# Designing a Minibinder Against a NIPSNAP Domain Protein

The target is a NIPSNAP domain-containing protein from Nitrobacteraceae.

Target sequence: MQQIFIELYNYRPAWAERSEGERTEFARTIAEAVKGLKSAGVDVIAYGMNSPATDCRAPYDFFCVYRVPNAEFQREFERQVAASGWYDYFEQVNVSGDAEDFEAVLLGNARMVLPGSS

Starting design, a 93-residue minibinder: DDDDDDDDFIVRFKILAKLFEARLLLVALDFLLKKGKDRKVDRLEREFDRIERSFYSGSSYHEVSKEIEKLLEELREALRAYRRSRRRFRRRR

The two are predicted to dock like this:
Amino acid sequence: MQQIFIELYNYRPAWAERSEGERTEFARTIAEAVKGLKSAGVDVIAYGMNSPATDCRAPYDFFCVYRVPNAEFQREFERQVAASGWYDYFEQVNVSGDAEDFEAVLLGNARMVLPGSS
Amino acid sequence: DDDDDDDDFIVRFKILAKLFEARLLLVALDFLLKKGKDRKVDRLEREFDRIERSFYSGSSYHEVSKEIEKLLEELREALRAYRRSRRRFRRRR
């Protein structure tokens, strides 16, 4: 089952302490990694800066939205992000779930059915 | 010593980015080529592990940088070769 996977990020001091030149080079390297993921079938739906005008705004600076091929891929991706030291530079929270029909989800909300609750 | 530390810190940061890229490319290859069923992917994973261990055990940053760049080239070529083989087998069935 394909997964929708959302990462929300804030800069940590360790990132801010890098020079702009260093951050630019890092960003270019990460962009190459993302291109590699795209060629492997990861759908990169969006990267974006979190709008300061959004109502009920999440307290994060920027975000990314992926559609990944399955939960096993996503768990390995998450393990490798954690092992890389990424979280030393970025505070991050994740949202993940099956890509479902919106009508099924809305009707499920009426019944209050959540993943993992029997 | 501070000057040396600054240069090492800059090079270290670049290597960390490249290690991260390699990790993600390996995730992609493991998925595409079904980890444990492809000897080339297994070799590339072992090479990554060796490079990462040498980096954190204090090997020369120049040497680690050369090795990670070579690994990245191999990972990118493996992805390209996979795409070429998919086109070749895209015949009518």

All structures and outcomes here are computed, not measured, so real binding could differ from what is described.

## Helix 1, from position 6 to position 24

What happens when F13, on the binder's helix 1, becomes asparagine (F13->N)?

Result: Computed binding goes up, and N13 is carried forward. F13 lies against five target residues: W15, R18, E22, F26 and Y89. N13 keeps only F26, yet the whole binder settles differently. F9 now also meets the target's E22 and Y89, and I10 reaches E25, while K14 gives up its salt bridge with E25 and A17 loses F26 and T29. A likely reason is that the smaller side chain leaves room for this new placement.

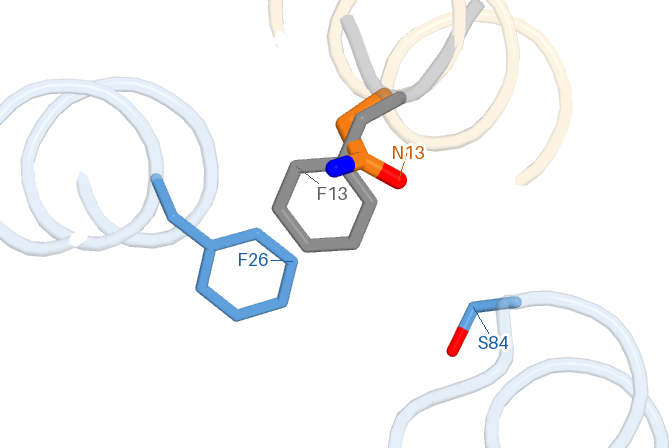
F13->N, with the old binder laid onto the new pose, near target residues F26 and S84; the old side chain is gray, the new one orange and the target's residues blue. Only one of the repeated predictions is pictured each time, with dashes for its possible hydrogen bonds; the text counts only contacts that most of the models share.

Further along the same helix, can L24 be replaced by arginine (L24->R)?

Result: This change is expected to hurt badly, and the best design so far stays as it was. L24 nestles among the target's L37, F73, E76 and F77. With R24, the model cannot settle on a reliable placement for the binder, so there are no new contacts to read. The probable problem is a positive charge placed in a largely nonpolar pocket.

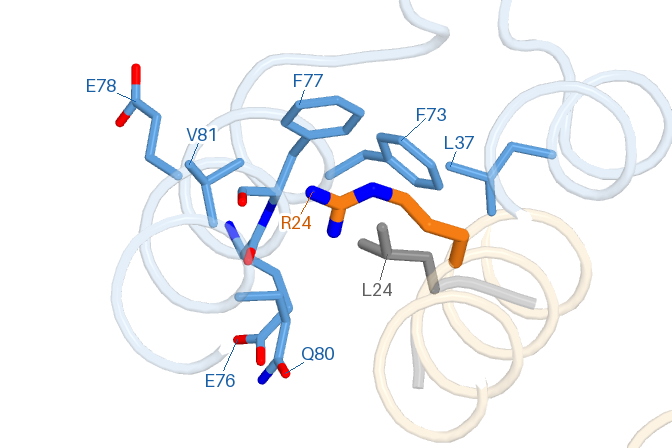
L24->R, laid onto the earlier design's pose, with target residues L37, F73, E76, F77 and Q80 among those drawn.

What do two changes near the start of helix 1 do together, D6->E and F9->W?

Result: The pair outperforms the best design so far in silico, and both changes are kept. F9 touches the target's R18, E22 and Y89. W9 holds all three, adds F26 and forms an H-bond to Y89. At position 6, the acid sits near the target's E22, which has the same charge, both before and after, but the longer E6 also makes contact with it. Tryptophan's larger aromatic surface plausibly helps, although the two changes are not separated here.

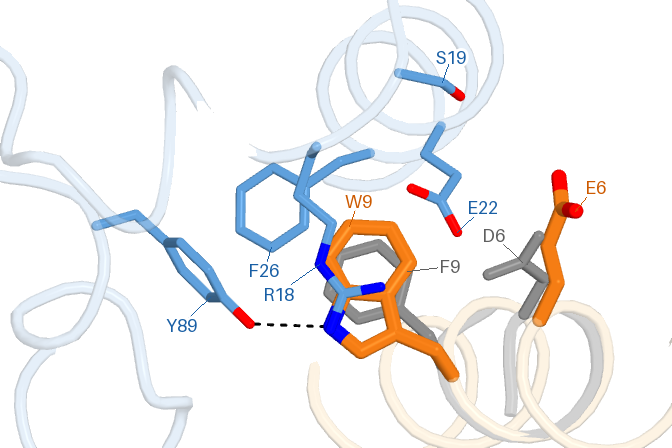
F9->W and D6->E beside target residues R18, S19, E22, F26 and Y89.

Is there space for a phenylalanine at position 16 of helix 1 (L16->F)?

Result: Predicted affinity decreases sharply, so L16 stays. Both L16 and F16 rest against the target's S84, so the direct contact survives. The losses are nearby: F20 no longer meets the target's L37, and E21 no longer meets A33. The bulky, rigid ring may be nudging the helix out of place, though the contacts only hint at this.

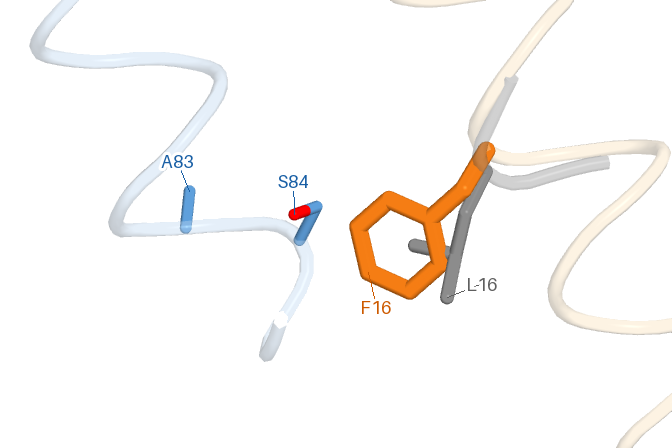
L16->F beside target residues A83 and S84.

What if the same residue gets slightly smaller instead (L16->V)?

Result: Computed binding holds level, and the best design so far is unchanged. V16 still touches the target's S84, while L25 gains L37 and A28 gains F73. Valine is nonpolar like leucine and only a little smaller, which fits so mild an effect.

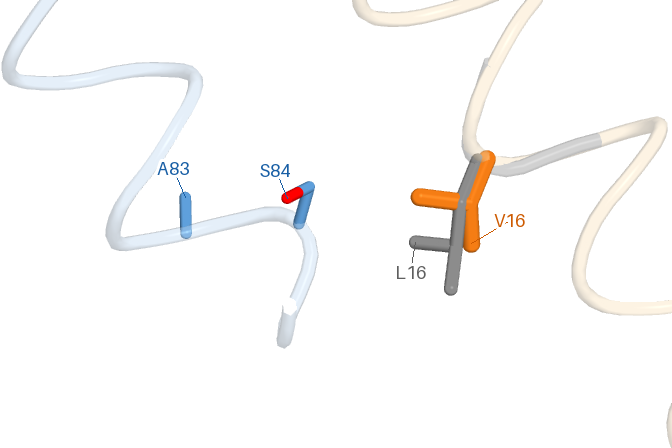
L16->V beside target residues A83 and S84.

## Helix 3 and the far end of helix 1

How does the interface respond when R83, on the binder's helix 3, becomes asparagine (R83->N)?

Result: This design underperforms by a wide margin in silico, and R83 is retained. The arginine side chain forms an H-bond to the backbone of the target's S39. With N83, the predicted placement is too uncertain to interpret. Asparagine is shorter and uncharged, so it may fail to replace that link, but the model does not show how the interface fails.

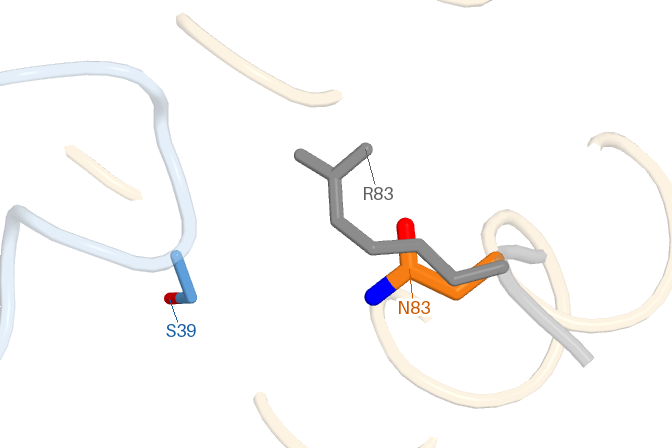
R83->N, laid onto the earlier design's pose, beside target residue S39.

Near the end of helix 1, what does swapping F31 for glutamine do (F31->Q)?

Result: Predicted affinity increases, and Q31 joins the best design so far. F31 only grazes the target's N70, whereas Q31 forms H-bonds to both N70 and E72. One contact disappears elsewhere, between L16 and S84. The simplest inference is that a polar side chain suits these polar neighbors better than an aromatic ring does.

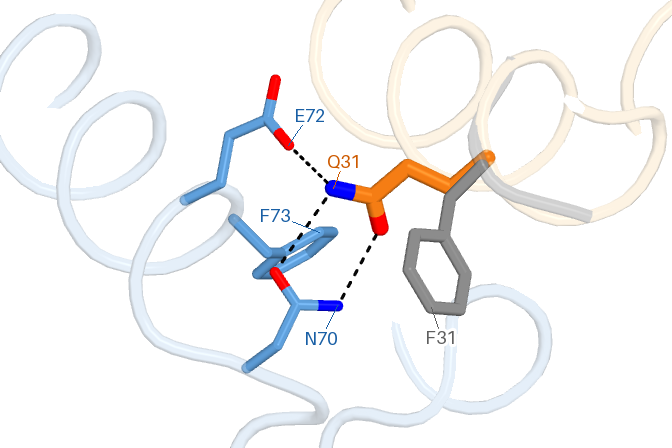
F31->Q beside target residues N70, E72 and F73.

With Q31 now in place, how does R83->N fare?

Result: This time there is no real difference in computed binding, and the best design so far keeps R83. N83 still makes an H-bond to the backbone of the target's S39, though it loses the broader contact that R83 has there. Elsewhere, K35 gains a salt bridge with the target's E72. The same change was heavily penalized before Q31 arrived, so its effect seems to depend on the rest of the design. The contacts do not say why.

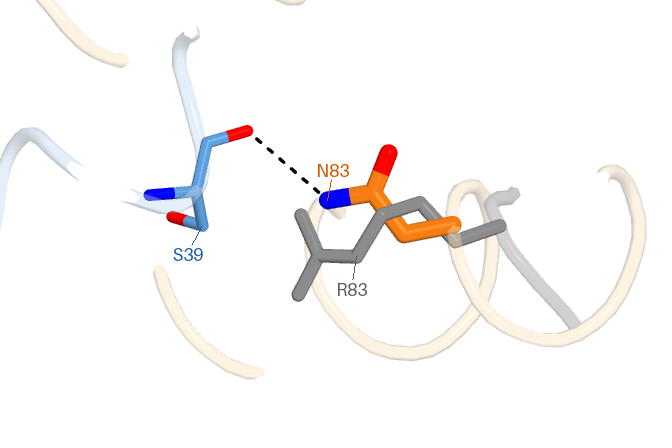
R83->N, in the design carrying Q31, beside target residue S39.

## The middle of helix 1

Could E21, which faces the target from mid-helix, be exchanged for isoleucine (E21->I)?

Result: Computed binding goes down, and E21 stays. The glutamate lies along the target's A33, G36 and L37. I21 keeps only A33. Isoleucine is shorter and branches close to the backbone, so it probably covers less of this surface.

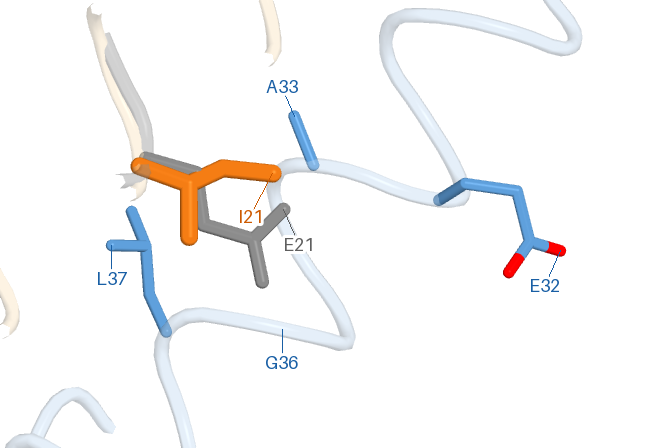
E21->I beside target residues E32, A33, G36 and L37.

Would an aromatic residue serve at position 24 (L24->F)?

Result: It is expected to hurt severely, and L24 remains. On paper F24 looks well placed: it keeps the target's L37, F73, E76 and F77 and adds Q80. K14 also gains a salt bridge with E25, and L25 touches S39, while V27 loses E76. The contact list therefore does not explain the drop. The larger ring may be too tight a fit, but that is only an inference.

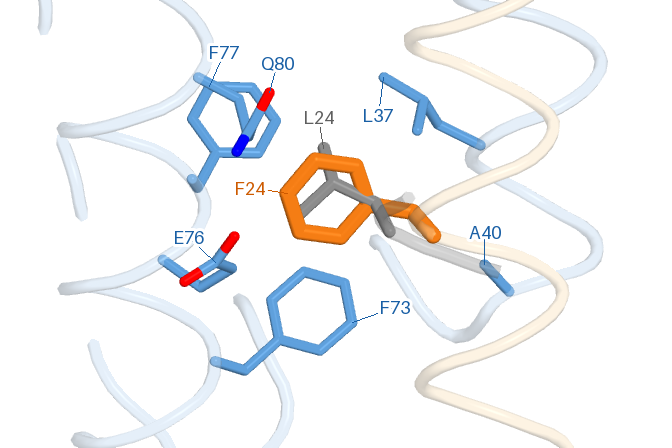
L24->F among target residues L37, A40, F73, E76, F77 and Q80.

## Between helix 1 and helix 3

What follows from changing both ends of the interface at once, E6->A on helix 1 and L79->K on helix 3?

Result: The double change underperforms in silico, and neither part is kept. E6 touches the target's E22 despite their matching charges, while A6 hardly reaches it. L79 rests on S39, and K79 stays there and adds an H-bond to its backbone, but R83 loses its own H-bond to that backbone. L16 regains S84. The new lysine may simply take over the arginine's role for no net gain. Nothing here shows which change does the harm.

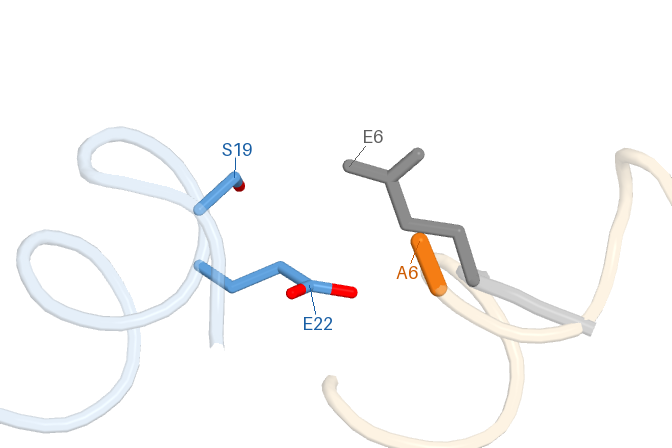
E6->A beside target residues S19 and E22.

Position 21 again: how does leucine compare with glutamate (E21->L)?

Result: Predicted affinity is essentially unchanged, and E21 is kept. L21 holds the target's G36 and L37 and gives up A33, while L25 picks up S39. Leucine's reach is a reasonable explanation, since it covers the two residues that isoleucine misses.

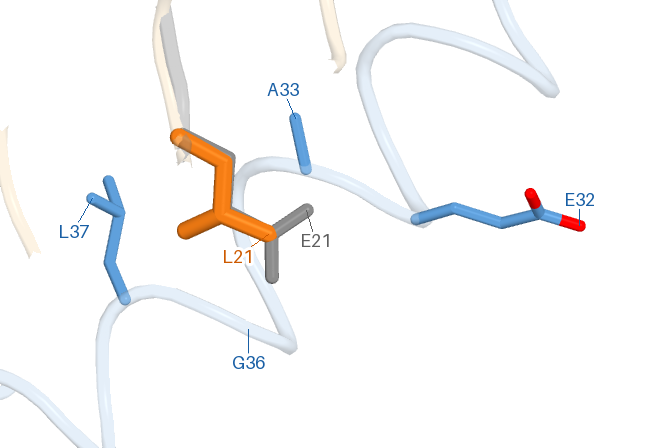
E21->L beside target residues E32, A33, G36 and L37.

Two changes on helix 3 come next, H62->F and R83->Q. What is their joint effect?

Result: Computed binding stays about where it was, and the best design so far does not change. Position 62 has no lasting contact with the target in either form. Q83 merely brushes the target's S39, losing the arginine's H-bond to the backbone there, and L79 lets go of S39 too. That these losses cost so little suggests the S39 contacts matter modestly in this design, although an offsetting effect from F62 cannot be excluded.

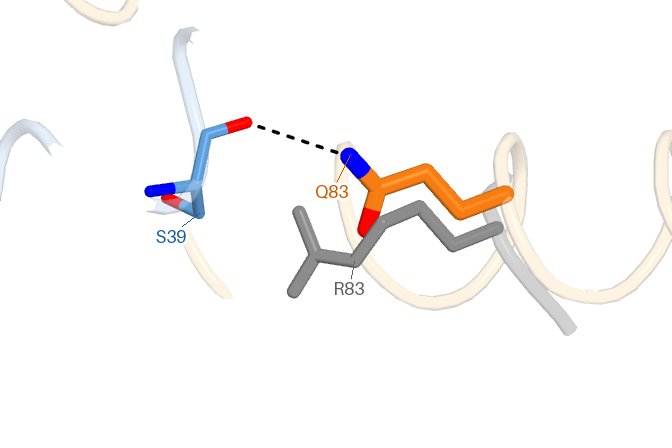
R83->Q beside target residue S39.

Can position 16 carry a positive charge (L16->R)?

Result: The outcome is a near tie in silico, and L16 stays. L16 has only slight contact with the target's A83 and S84, and R16 is much the same, with G85 added. R83 loses its packing against S39. A long, flexible side chain at the rim can probably point toward water, which would explain why the charge is tolerated.

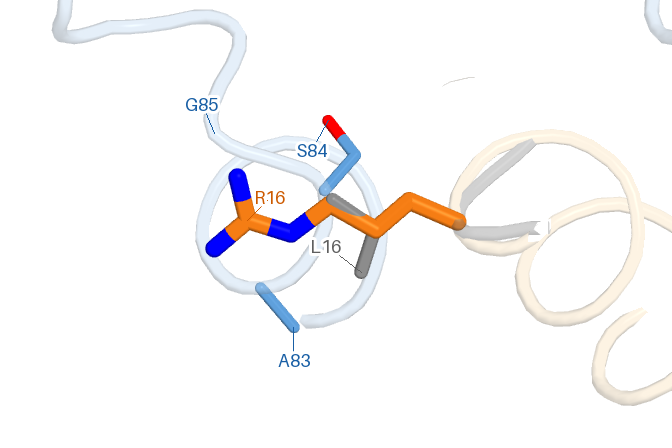
L16->R beside target residues A83, S84 and G85.

## Helix 1 and its neighbor, helix 2

What if L24 becomes the small, polar serine (L24->S)?

Result: Predicted affinity decreases dramatically, and L24 is retained. Of the target's L37, F73, E76 and F77, S24 still meets only F73. R23 gains a salt bridge with E76 and L25 gains S39, but neither makes up for the loss. Serine is probably too small and too polar to fill this space.

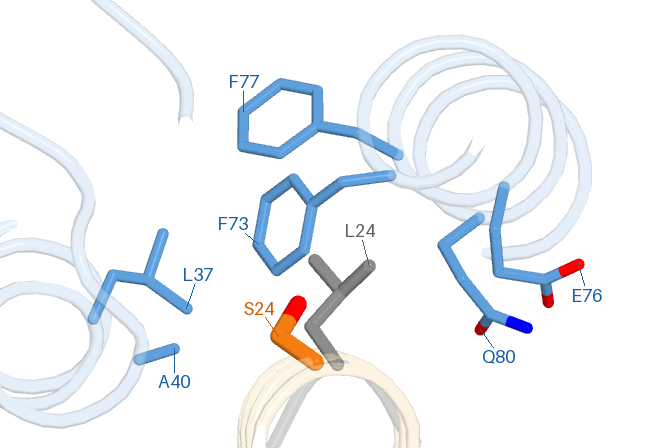
L24->S among target residues L37, A40, F73, E76, F77 and Q80.

Does reversing a charge on helix 2 matter (E52->K)?

Result: Computed binding barely moves, and E52 stays. Neither side chain has a stable contact with the target. R23 does gain a salt bridge with the target's E76, with no visible benefit. A residue this far from the target would be expected to have little direct influence.

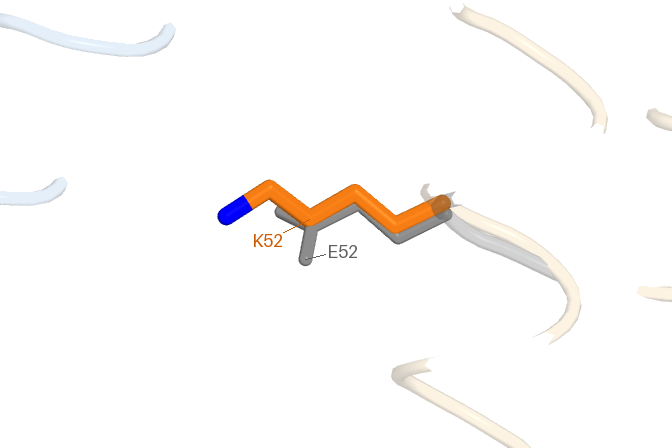
E52->K on helix 2, with no target residue close enough to be drawn.

How do two changes on helix 1 behave as a pair, N13->T and E21->L?

Result: The pair performs on a par with the best design so far, which is left as it was. T13 keeps the contact with the target's F26, and L21 again holds G36 and L37 without A33. K14 gains a salt bridge with E25, and L25 gains S39. Threonine is small and polar like asparagine, which may be why it fits here.

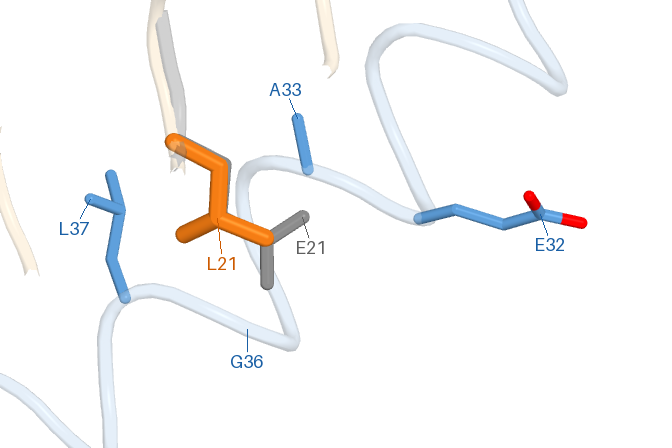
E21->L, from the design that also carries N13->T, beside target residues E32, A33, G36 and L37.

And N13->T combined with F48->W on helix 2?

Result: Once more the prediction shows no meaningful change, and neither residue is adopted. T13 stays against the target's F26. F48 has no lasting contact with the target, and W48 only skims Q80. Salt bridges appear from K14 to E25 and from R23 to E76, yet computed binding does not improve. Such bridges at a water-exposed surface often add little, which may be the case here.

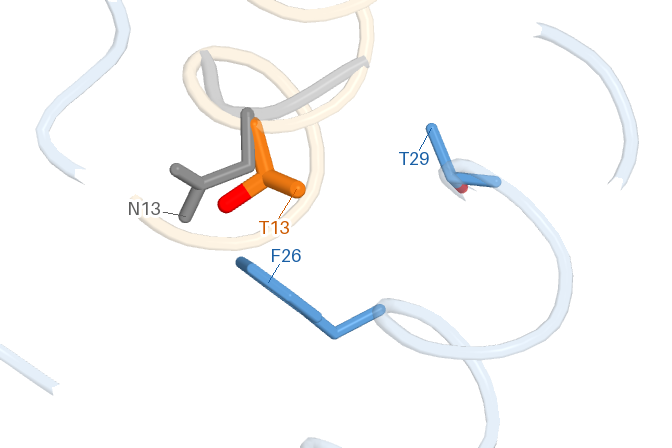
N13->T, from the design that also carries F48->W, beside target residues F26 and T29.

The best design overall is therefore the one completed by F31->Q. It carries D6->E, F9->W, F13->N and F31->Q, and its computed binding is far better than that of the starting design.

Final design: DDDDDEDDWIVRNKILAKLFEARLLLVALDQLLKKGKDRKVDRLEREFDRIERSFYSGSSYHEVSKEIEKLLEELREALRAYRRSRRRFRRRR

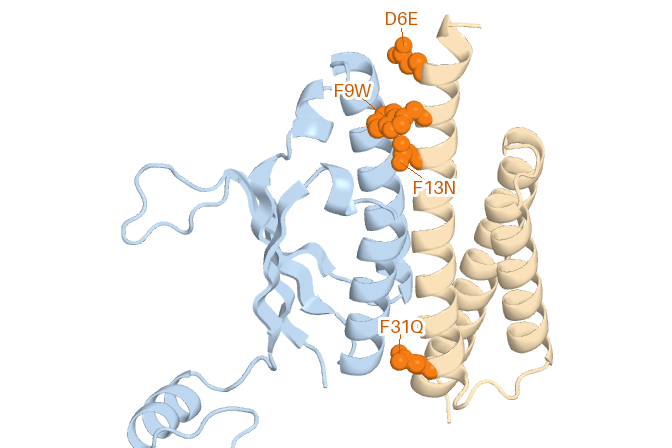
The whole final complex, with the target in pale blue, the binder in pale orange and the side chains that differ from the start as orange spheres.

## What this target wants from a binder

The predictions favor a binder whose helix 1 carries most of the interface, with helix 3 adding a smaller contact at the target's S39.

Position 24 is the most demanding one tested. It wants leucine, set among the target's L37, F73, E76 and F77. Arginine, phenylalanine and serine are all predicted to be much worse, so charge, extra bulk and a small polar side chain are all best avoided there.

Position 9 favors a broad aromatic side chain. Tryptophan covers the target's R18, E22, F26 and Y89, though its gain came together with D6->E. The value of glutamate at position 6 remains unsettled, because its removal was tried only alongside L79->K.

Position 13 favors something small and polar against the target's F26. Asparagine beats phenylalanine, and threonine looks equivalent, though only in paired changes. Position 31 favors glutamine, which can form H-bonds to the target's N70 and E72.

Position 21 needs reach along the target's G36 and L37. Glutamate and leucine both manage this, while isoleucine does not. Position 16, at the edge near S84, accepts leucine, valine or arginine, but phenylalanine is predicted to be costly.

At position 83, arginine is the safe choice. Asparagine failed before Q31 was present and was tolerated afterward, as was glutamine when paired with H62->F. The changes tried on helix 2 made little difference, which points design effort toward helix 1.

A broader lesson is that extra contacts do not guarantee better predicted binding. L24->F gained contacts and fell sharply, while F13->N lost several of its own and improved. Fit across the whole interface appears to count for more than the contacts of any single residue.